# Designing a minibinder against YbeY

The target is the rRNA maturation RNase YbeY from Thermithiobacillus.

Target sequence: MPISAMTSAPATPADRPAPRLVLHWLVDAEADPAGLPARAWSRRVVQAALRAPSARLQAGRPVALSVRFTSDEAMRALNRDYRRQDKPTNVLSFPAEPLPAALGRRDYLGDLALAVPYVLREAAAQGKAPRAHWAHLLTHGVLHLLGYDHVEEADAVRMEGLERSILADLGVADPYLELETQ

Starting binder: SIKELEKKLEELMKKLRDVVKNSKNVTDDEKKGAKRLFKLAQRGVGIVFVIKYMEELIDRILSKQ

In silico complex, binder last:
Amino acid sequence: MPISAMTSAPATPADRPAPRLVLHWLVDAEADPAGLPARAWSRRVVQAALRAPSARLQAGRPVALSVRFTSDEAMRALNRDYRRQDKPTNVLSFPAEPLPAALGRRDYLGDLALAVPYVLREAAAQGKAPRAHWAHLLTHGVLHLLGYDHVEEADAVRMEGLERSILADLGVADPYLELETQ
Amino acid sequence: SIKELEKKLEELMKKLRDVVKNSKNVTDDEKKGAKRLFKLAQRGVGIVFVIKYMEELIDRILSKQ
Repeated sequence: MPISAMTSAPATPADRPAPRLVLHWLVDAEADPAGLPARAWSRRVVQAALRAPSARLQAGRPVALSVRFTSDEAMRALNRDYRRQDKPTNVLSFPAEPLPAALGRRDYLGDLALAVPYVLREAAAQGKAPRAHWAHLLTHGVLHLLGYDHVEEADAVRMEGLERSILADLGVADPYLELETQ
Repeated sequence: SIKELEKKLEELMKKLRDVVKNSKNVTDDEKKGAKRLFKLAQRGVGIVFVIKYMEELIDRILSKQ
């Protein structure tokens, strides 16, 4: 009997729908609202990144994750406590284990924390539009929630290739090209 | 605010413990769900989802009383 995937048989990669997404949007009091990415843009980026292949995604099941926008200071505390690195960073990913059936039929991937002032300074330093830099970092964070990493060179090449592909579909330039200004 | 959410989470943790301990017909899967939610609550990042899932689990258990 041929394996005909009733649950996931996309016609083409460009036509494959993103999973149904429940996205929780949390903005800490210390985060400057003027620096945030647009919510609709962020949702489009997250949905595009969820098209990446992953064992953490089950066809036909809604996906849940949160994004939390915060300050350098709060991010430094998270990075210290979670990664043992006492410094701010741009994005942290907090993957979750799959939830038991009693908690519903949603796949909870985990959470992203993003330091708004860090991201904006980084975008400025690299000569990137904030909208594009937010898209790259959200994509990067979602891929980590899906189980991708960049510890080994082969893994880094694979993850970066996915990032480029996802961002290209969103109309965002390759984030790994050399900058013309620094 | 984050402090308001943290206070609500503490109240829900107490309620979920009480509901799991004292309610009739709590299944093993519901007990496992509660344990998972307590673990996620201690991480302190996905607080909004943890609150929502605790409320749903409490409602599910109480609906069987």

Every structure and outcome here is a computed prediction, with nothing measured in a laboratory.

## 1. G46S/R60M

Problem: Binder G46 hydrogen-bonds through its backbone to target D111, and binder R60 to the backbone of target A102. Should G46S/R60M be considered a predicted gain-of-binding variant?

Solution: No, modelled binding is about the same, so the starting design remains the current lead. S46 bonds to target Y108 and D111, but M60 only grazes A102 and two hydrogen bonds vanish elsewhere. Gains and losses may cancel.

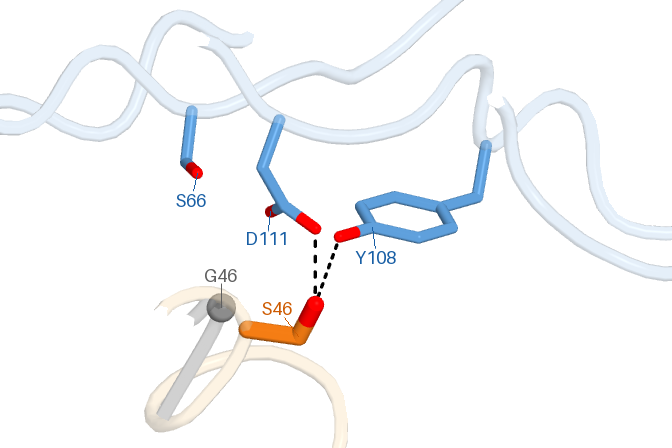
G46S near target S66, Y108 and D111, with the old residue gray, the new orange and the target blue. Only one of the repeated predictions is pictured each time, with dashes for its possible hydrogen bonds; the description keeps to bonds found in a majority of the models.

## 2. V48Q/R60P

Problem: In binder helix 3, V48 rests on target H24 and L26, and R60 on target A102. Is predicted binding worse or better with V48Q/R60P?

Solution: Better, and this candidate becomes the current lead. Q48 keeps the H24 contact, P60 has no lasting partner, and binder V45 now reaches target R68. The contacts do not clearly explain the gain or assign it to either substitution.

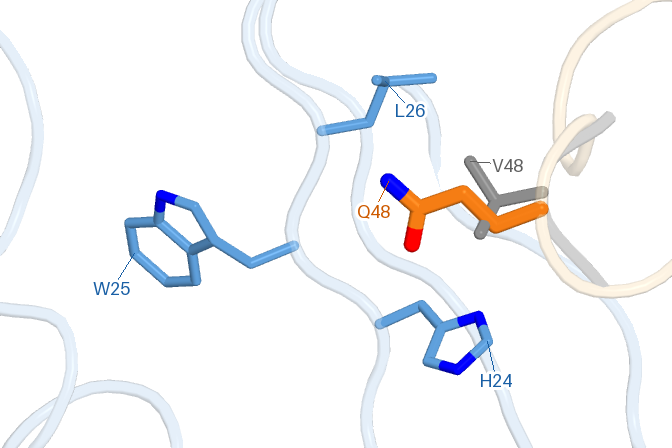
V48Q beside target H24, W25 and L26.

## 3. F49H

Problem: F49, in binder helix 3, lies against target V22, H24, A64, L65, S66 and Y108. Would you expect F49H to make a better or a worse binder?

Solution: A worse one, by prediction. The candidate cannot be placed reliably on the target. Histidine is smaller and more polar than phenylalanine, and probably suits this largely nonpolar patch less well.

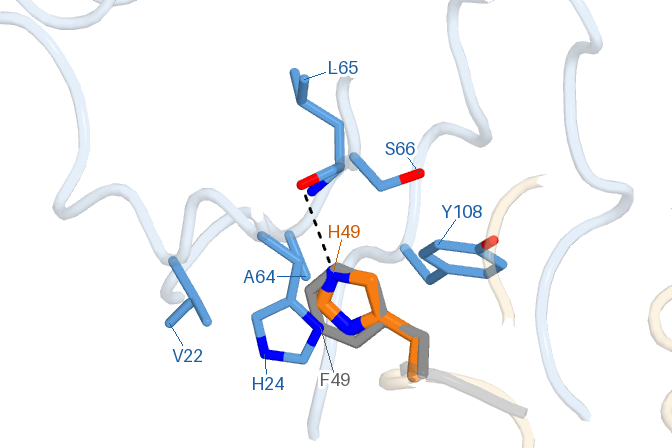
F49H among target V22, H24, A64, L65, S66 and Y108.

## 4. L37M/Y53L

Problem: L37, in binder helix 2, touches target L103, while Y53, in helix 3, touches target L99 and Y108. Does L37M/Y53L represent an improvement in predicted binding?

Solution: No; it is neither better nor worse, and the current lead stays. M37 still meets L103, and L53 keeps L99 but loses Y108. These hydrophobic replacements seem to serve about as well as the originals.

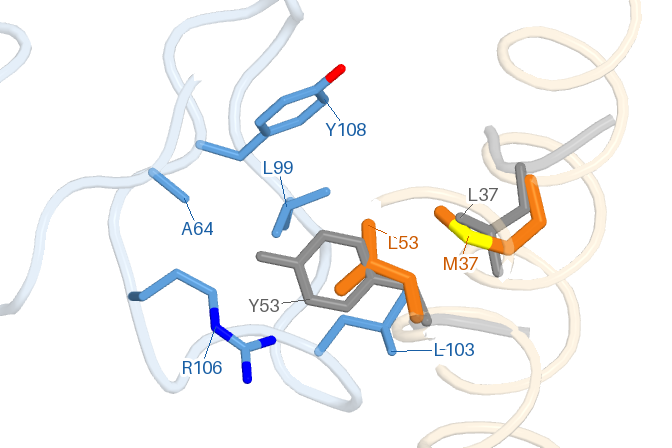
L37M/Y53L near target L99, L103, R106 and Y108.

## 5. L5Y/F49Y

Problem: L5, in binder helix 1, only brushes target L26, while binder F49 covers the patch around target H24 and Y108. True or false: compared with the current lead, L5Y/F49Y changes predicted binding very little.

Solution: False; modelled binding deteriorates, and no dependable arrangement emerges. The added hydroxyl at position 49 may be costly to bury, though the larger ring at position 5 could also be responsible.

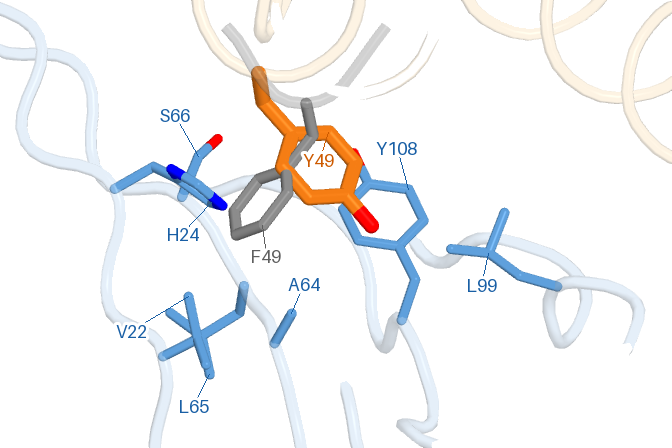
F49Y among target V22, H24, A64, S66 and Y108.

## 6. L40D/V45S

Problem: L40, in binder helix 2, leans on target Y108, and V45, in the following loop, on target R68, F94 and D111. Should L40D/V45S be considered a predicted gain-of-binding variant?

Solution: No, it suffers a large computed loss, and its contacts are uncertain. Both substitutions replace nonpolar side chains with polar ones, which plausibly pack poorly against the target's aromatic rings.

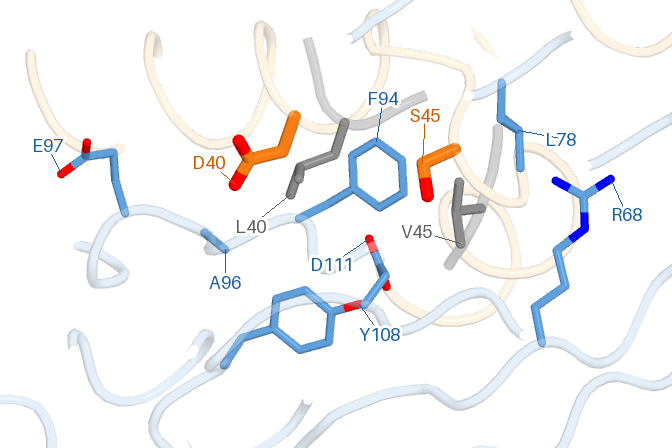
L40D/V45S near target R68, F94, Y108 and D111.

## 7. D29S/F49Y

Problem: D29, in binder helix 2, touches target P100 and bonds to the backbone of A101 and A102. Binder F49 occupies its broad patch. Is predicted binding worse or better with D29S/F49Y?

Solution: Worse, with no trustworthy placement. F49Y is common to this setback and candidate 5, suggesting that its hydroxyl is unwelcome, although neither candidate tests it alone.

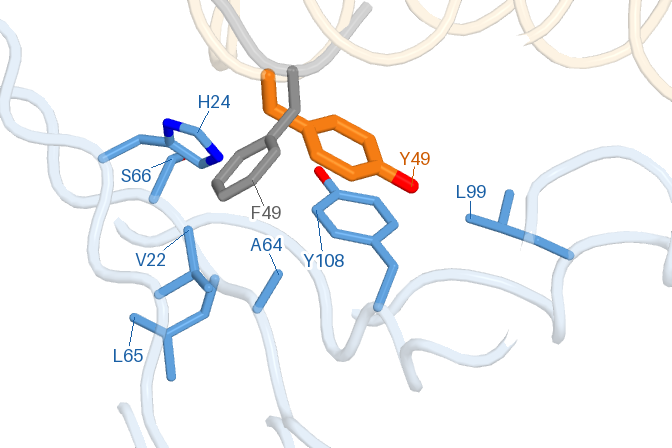
F49Y beside target H24, L65, L99 and Y108.

## 8. E6S/D29M

Problem: E6, in binder helix 1, has no consistent partner, while binder D29 holds the target loop from P100 to A102. Would you expect E6S/D29M to make a better or a worse binder?

Solution: A worse binder is predicted, and its position is unresolved. Methionine cannot reproduce aspartate's hydrogen bonds to backbone, which may matter, since both candidates lacking D29 fall behind. An effect of E6S remains possible.

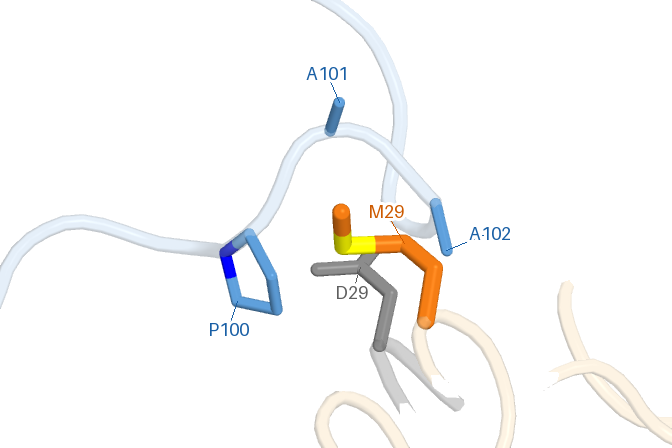
D29M beside target P100, A101 and A102.

## 9. Y53A

Problem: Binder Y53 sets its ring against target L99 and Y108. Does Y53A represent an improvement in predicted binding?

Solution: Yes, a large one, and it joins the current lead. A53 only skims target L103 and R106. Elsewhere, binder R36, V45 and I47 gain contacts with target E97, A113 and L26 respectively, while binder L40 and R43 lose some. Removing bulk may let the binder settle differently, which the larger leucine in candidate 4 perhaps prevents.

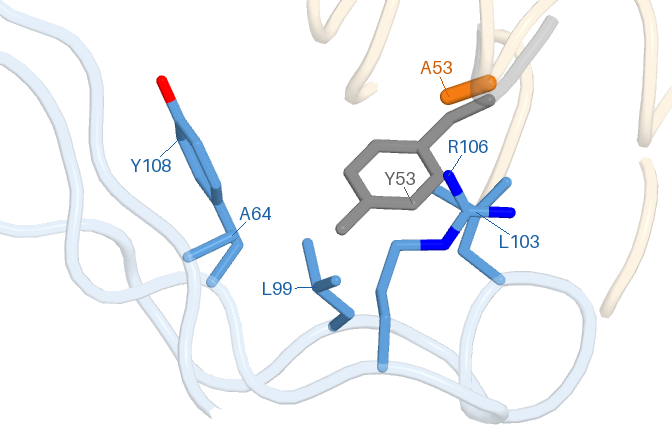
Y53A near target L99, L103, R106 and Y108.

## 10. V45I

Problem: Binder V45 nestles among target R68, L78, F94, D111 and A113. True or false: compared with the current lead, V45I changes predicted binding very little.

Solution: True, so valine stays. I45 keeps all those partners except A113. The site apparently accommodates a slightly larger branched side chain without rewarding it.

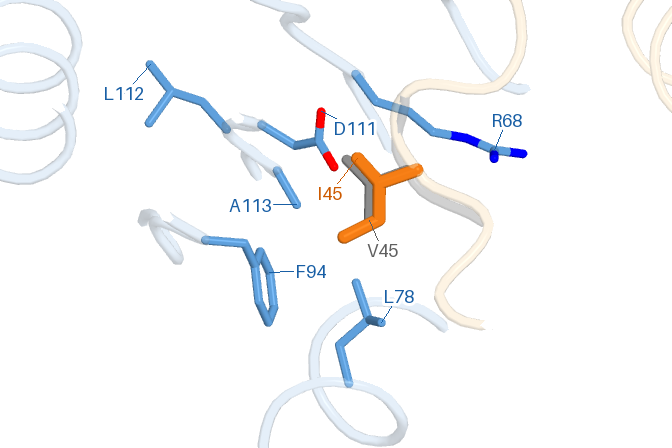
V45I among target R68, L78, F94, D111 and A113.

## 11. I2V/R36Y

Problem: I2, in binder helix 1, touches target L26 and D28. R36, in helix 2, forms a salt bridge with target E97 and bonds to the backbone of E97 and P98. Should I2V/R36Y be considered a predicted gain-of-binding variant?

Solution: Yes, it gains modelled binding and becomes the current lead. V2 retains L26. Y36 bonds to the E97 backbone and lies along target E97, P98, L99, P100 and L103, while binder L40 and R43 recover their lost contacts. An aromatic ring likely suits this proline-rich loop, though I2V may contribute.

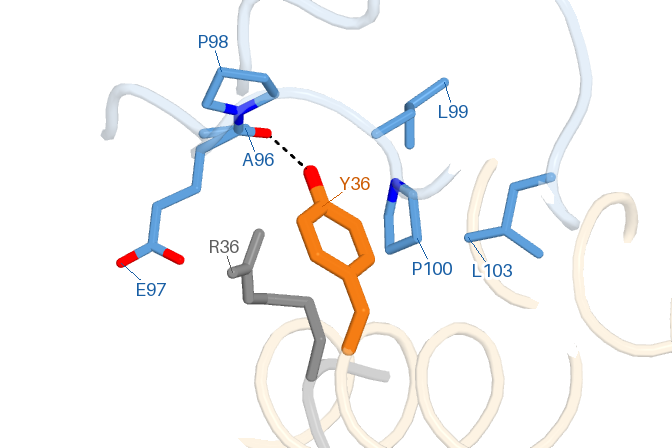
R36Y along target E97, P98, L99, P100 and L103.

## 12. S23A/S63A

Problem: Binder S23, in a loop, and S63, in helix 3, make no persistent target contact. Is predicted binding worse or better with S23A/S63A?

Solution: Neither; it is essentially unchanged, and the serines stay. The alanines find no partners either, presumably because both lie outside the interface.

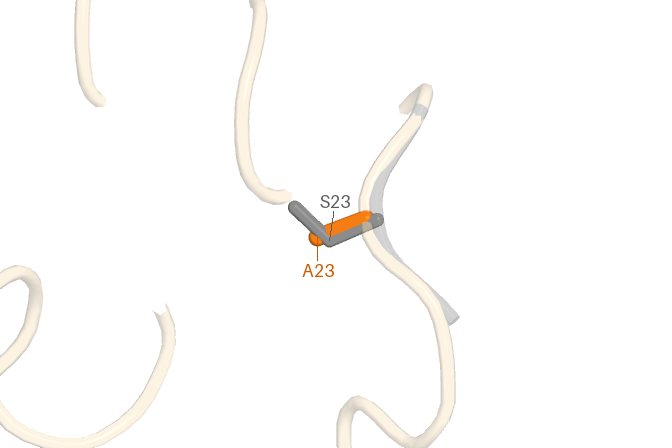
S23A, with no target residue near enough to show.

## 13. K39R/R43I

Problem: In binder helix 2, K39 forms a salt bridge with target E97. Binder R43 forms another with target D111, touches Y82 and F94, and bonds to the backbone of F94 and P95. Would you expect K39R/R43I to make a better or a worse binder?

Solution: A worse one, as computed. R39 loses hold of E97 despite keeping the charge, and I43 retains only the packing against Y82 and F94. The missing polar interactions probably account for the decline, with each substitution's share unknown.

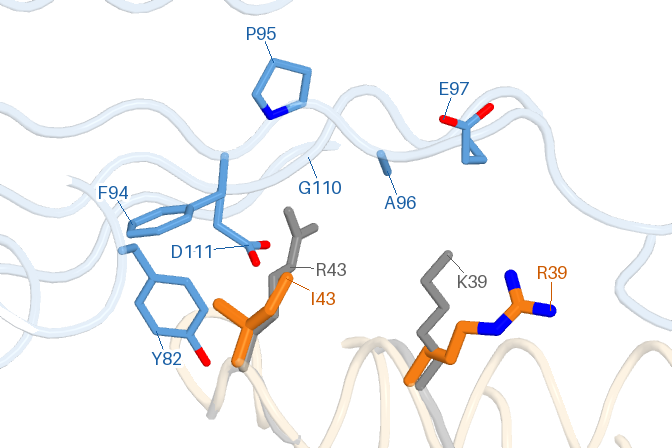
K39R/R43I near target Y82, F94, P95, E97 and D111.

## 14. V2N/V45A

Problem: Binder V2 rests on target L26, and binder V45 on target R68, L78, F94 and D111. Does V2N/V45A represent an improvement in predicted binding?

Solution: No, a regression. N2 trades L26 for a hydrogen bond to target D28, and A45 reaches only D111. The new bond seemingly cannot repay the lost nonpolar packing.

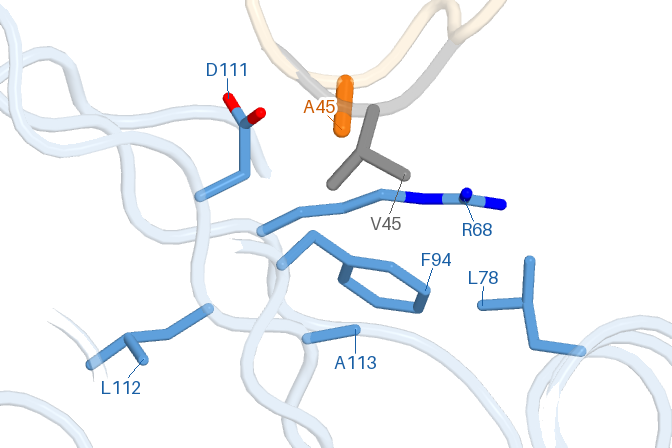
V45A among target R68, L78, F94 and D111.

## 15. P60Q

Problem: P60, in binder helix 3, has no regular partner on the target. True or false: compared with the current lead, P60Q changes predicted binding very little.

Solution: True, and the current lead stands. Q60 scarcely reaches target A102, suggesting that proline itself is not essential here.

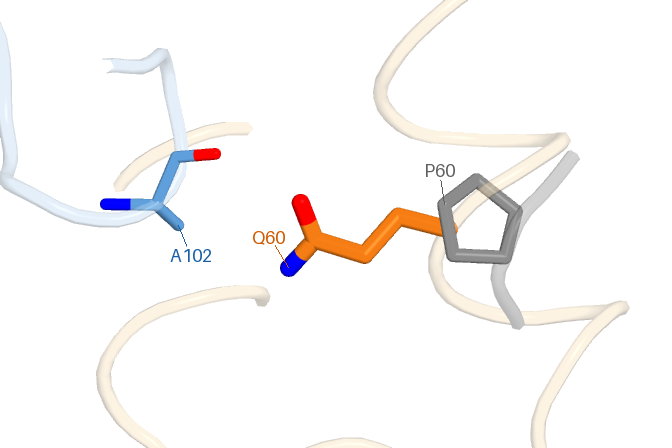
P60Q near target A102.

## What this target wants

The best design is candidate 11, which carries I2V/R36Y/V48Q/Y53A/R60P. It has a confidently modelled interface and is predicted to bind far better than the start.

Final binder: SVKELEKKLEELMKKLRDVVKNSKNVTDDEKKGAKYLFKLAQRGVGIQFVIKAMEELIDPILSKQ

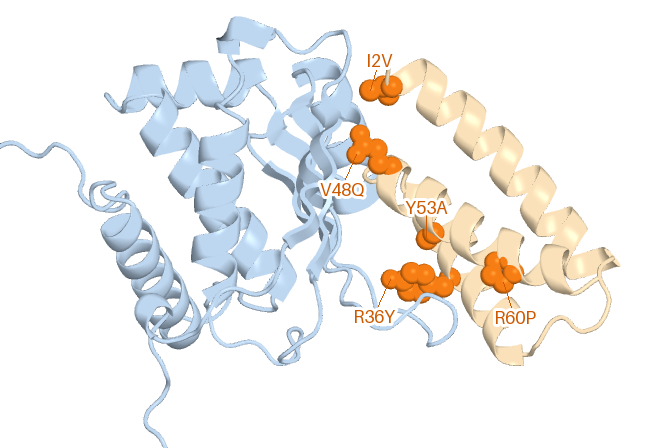
The final complex, with the target pale blue, the binder pale orange and the substituted side chains as orange spheres.

The predictions favor phenylalanine at binder position 49, against target H24 and Y108, and valine or isoleucine at 45, against target L78 and F94. They favor a small side chain at 53, where alanine gives the only gain traced to a single substitution.

On evidence from paired substitutions, they also favor tyrosine at binder position 36 along the target's proline-rich loop, leucine at 40 against target Y108, and binder K39 and R43 opposite target E97 and D111. Glutamine fits at 48, hydrogen-bonding to target H24 and the W25 backbone, while binder positions 23, 60 and 63 appear tolerant.

The predictions discourage more polar rings at 49 and, less certainly, small or polar residues at 40 and 45, replacement of binder D29, and loss of the polar interactions at 39 and 43.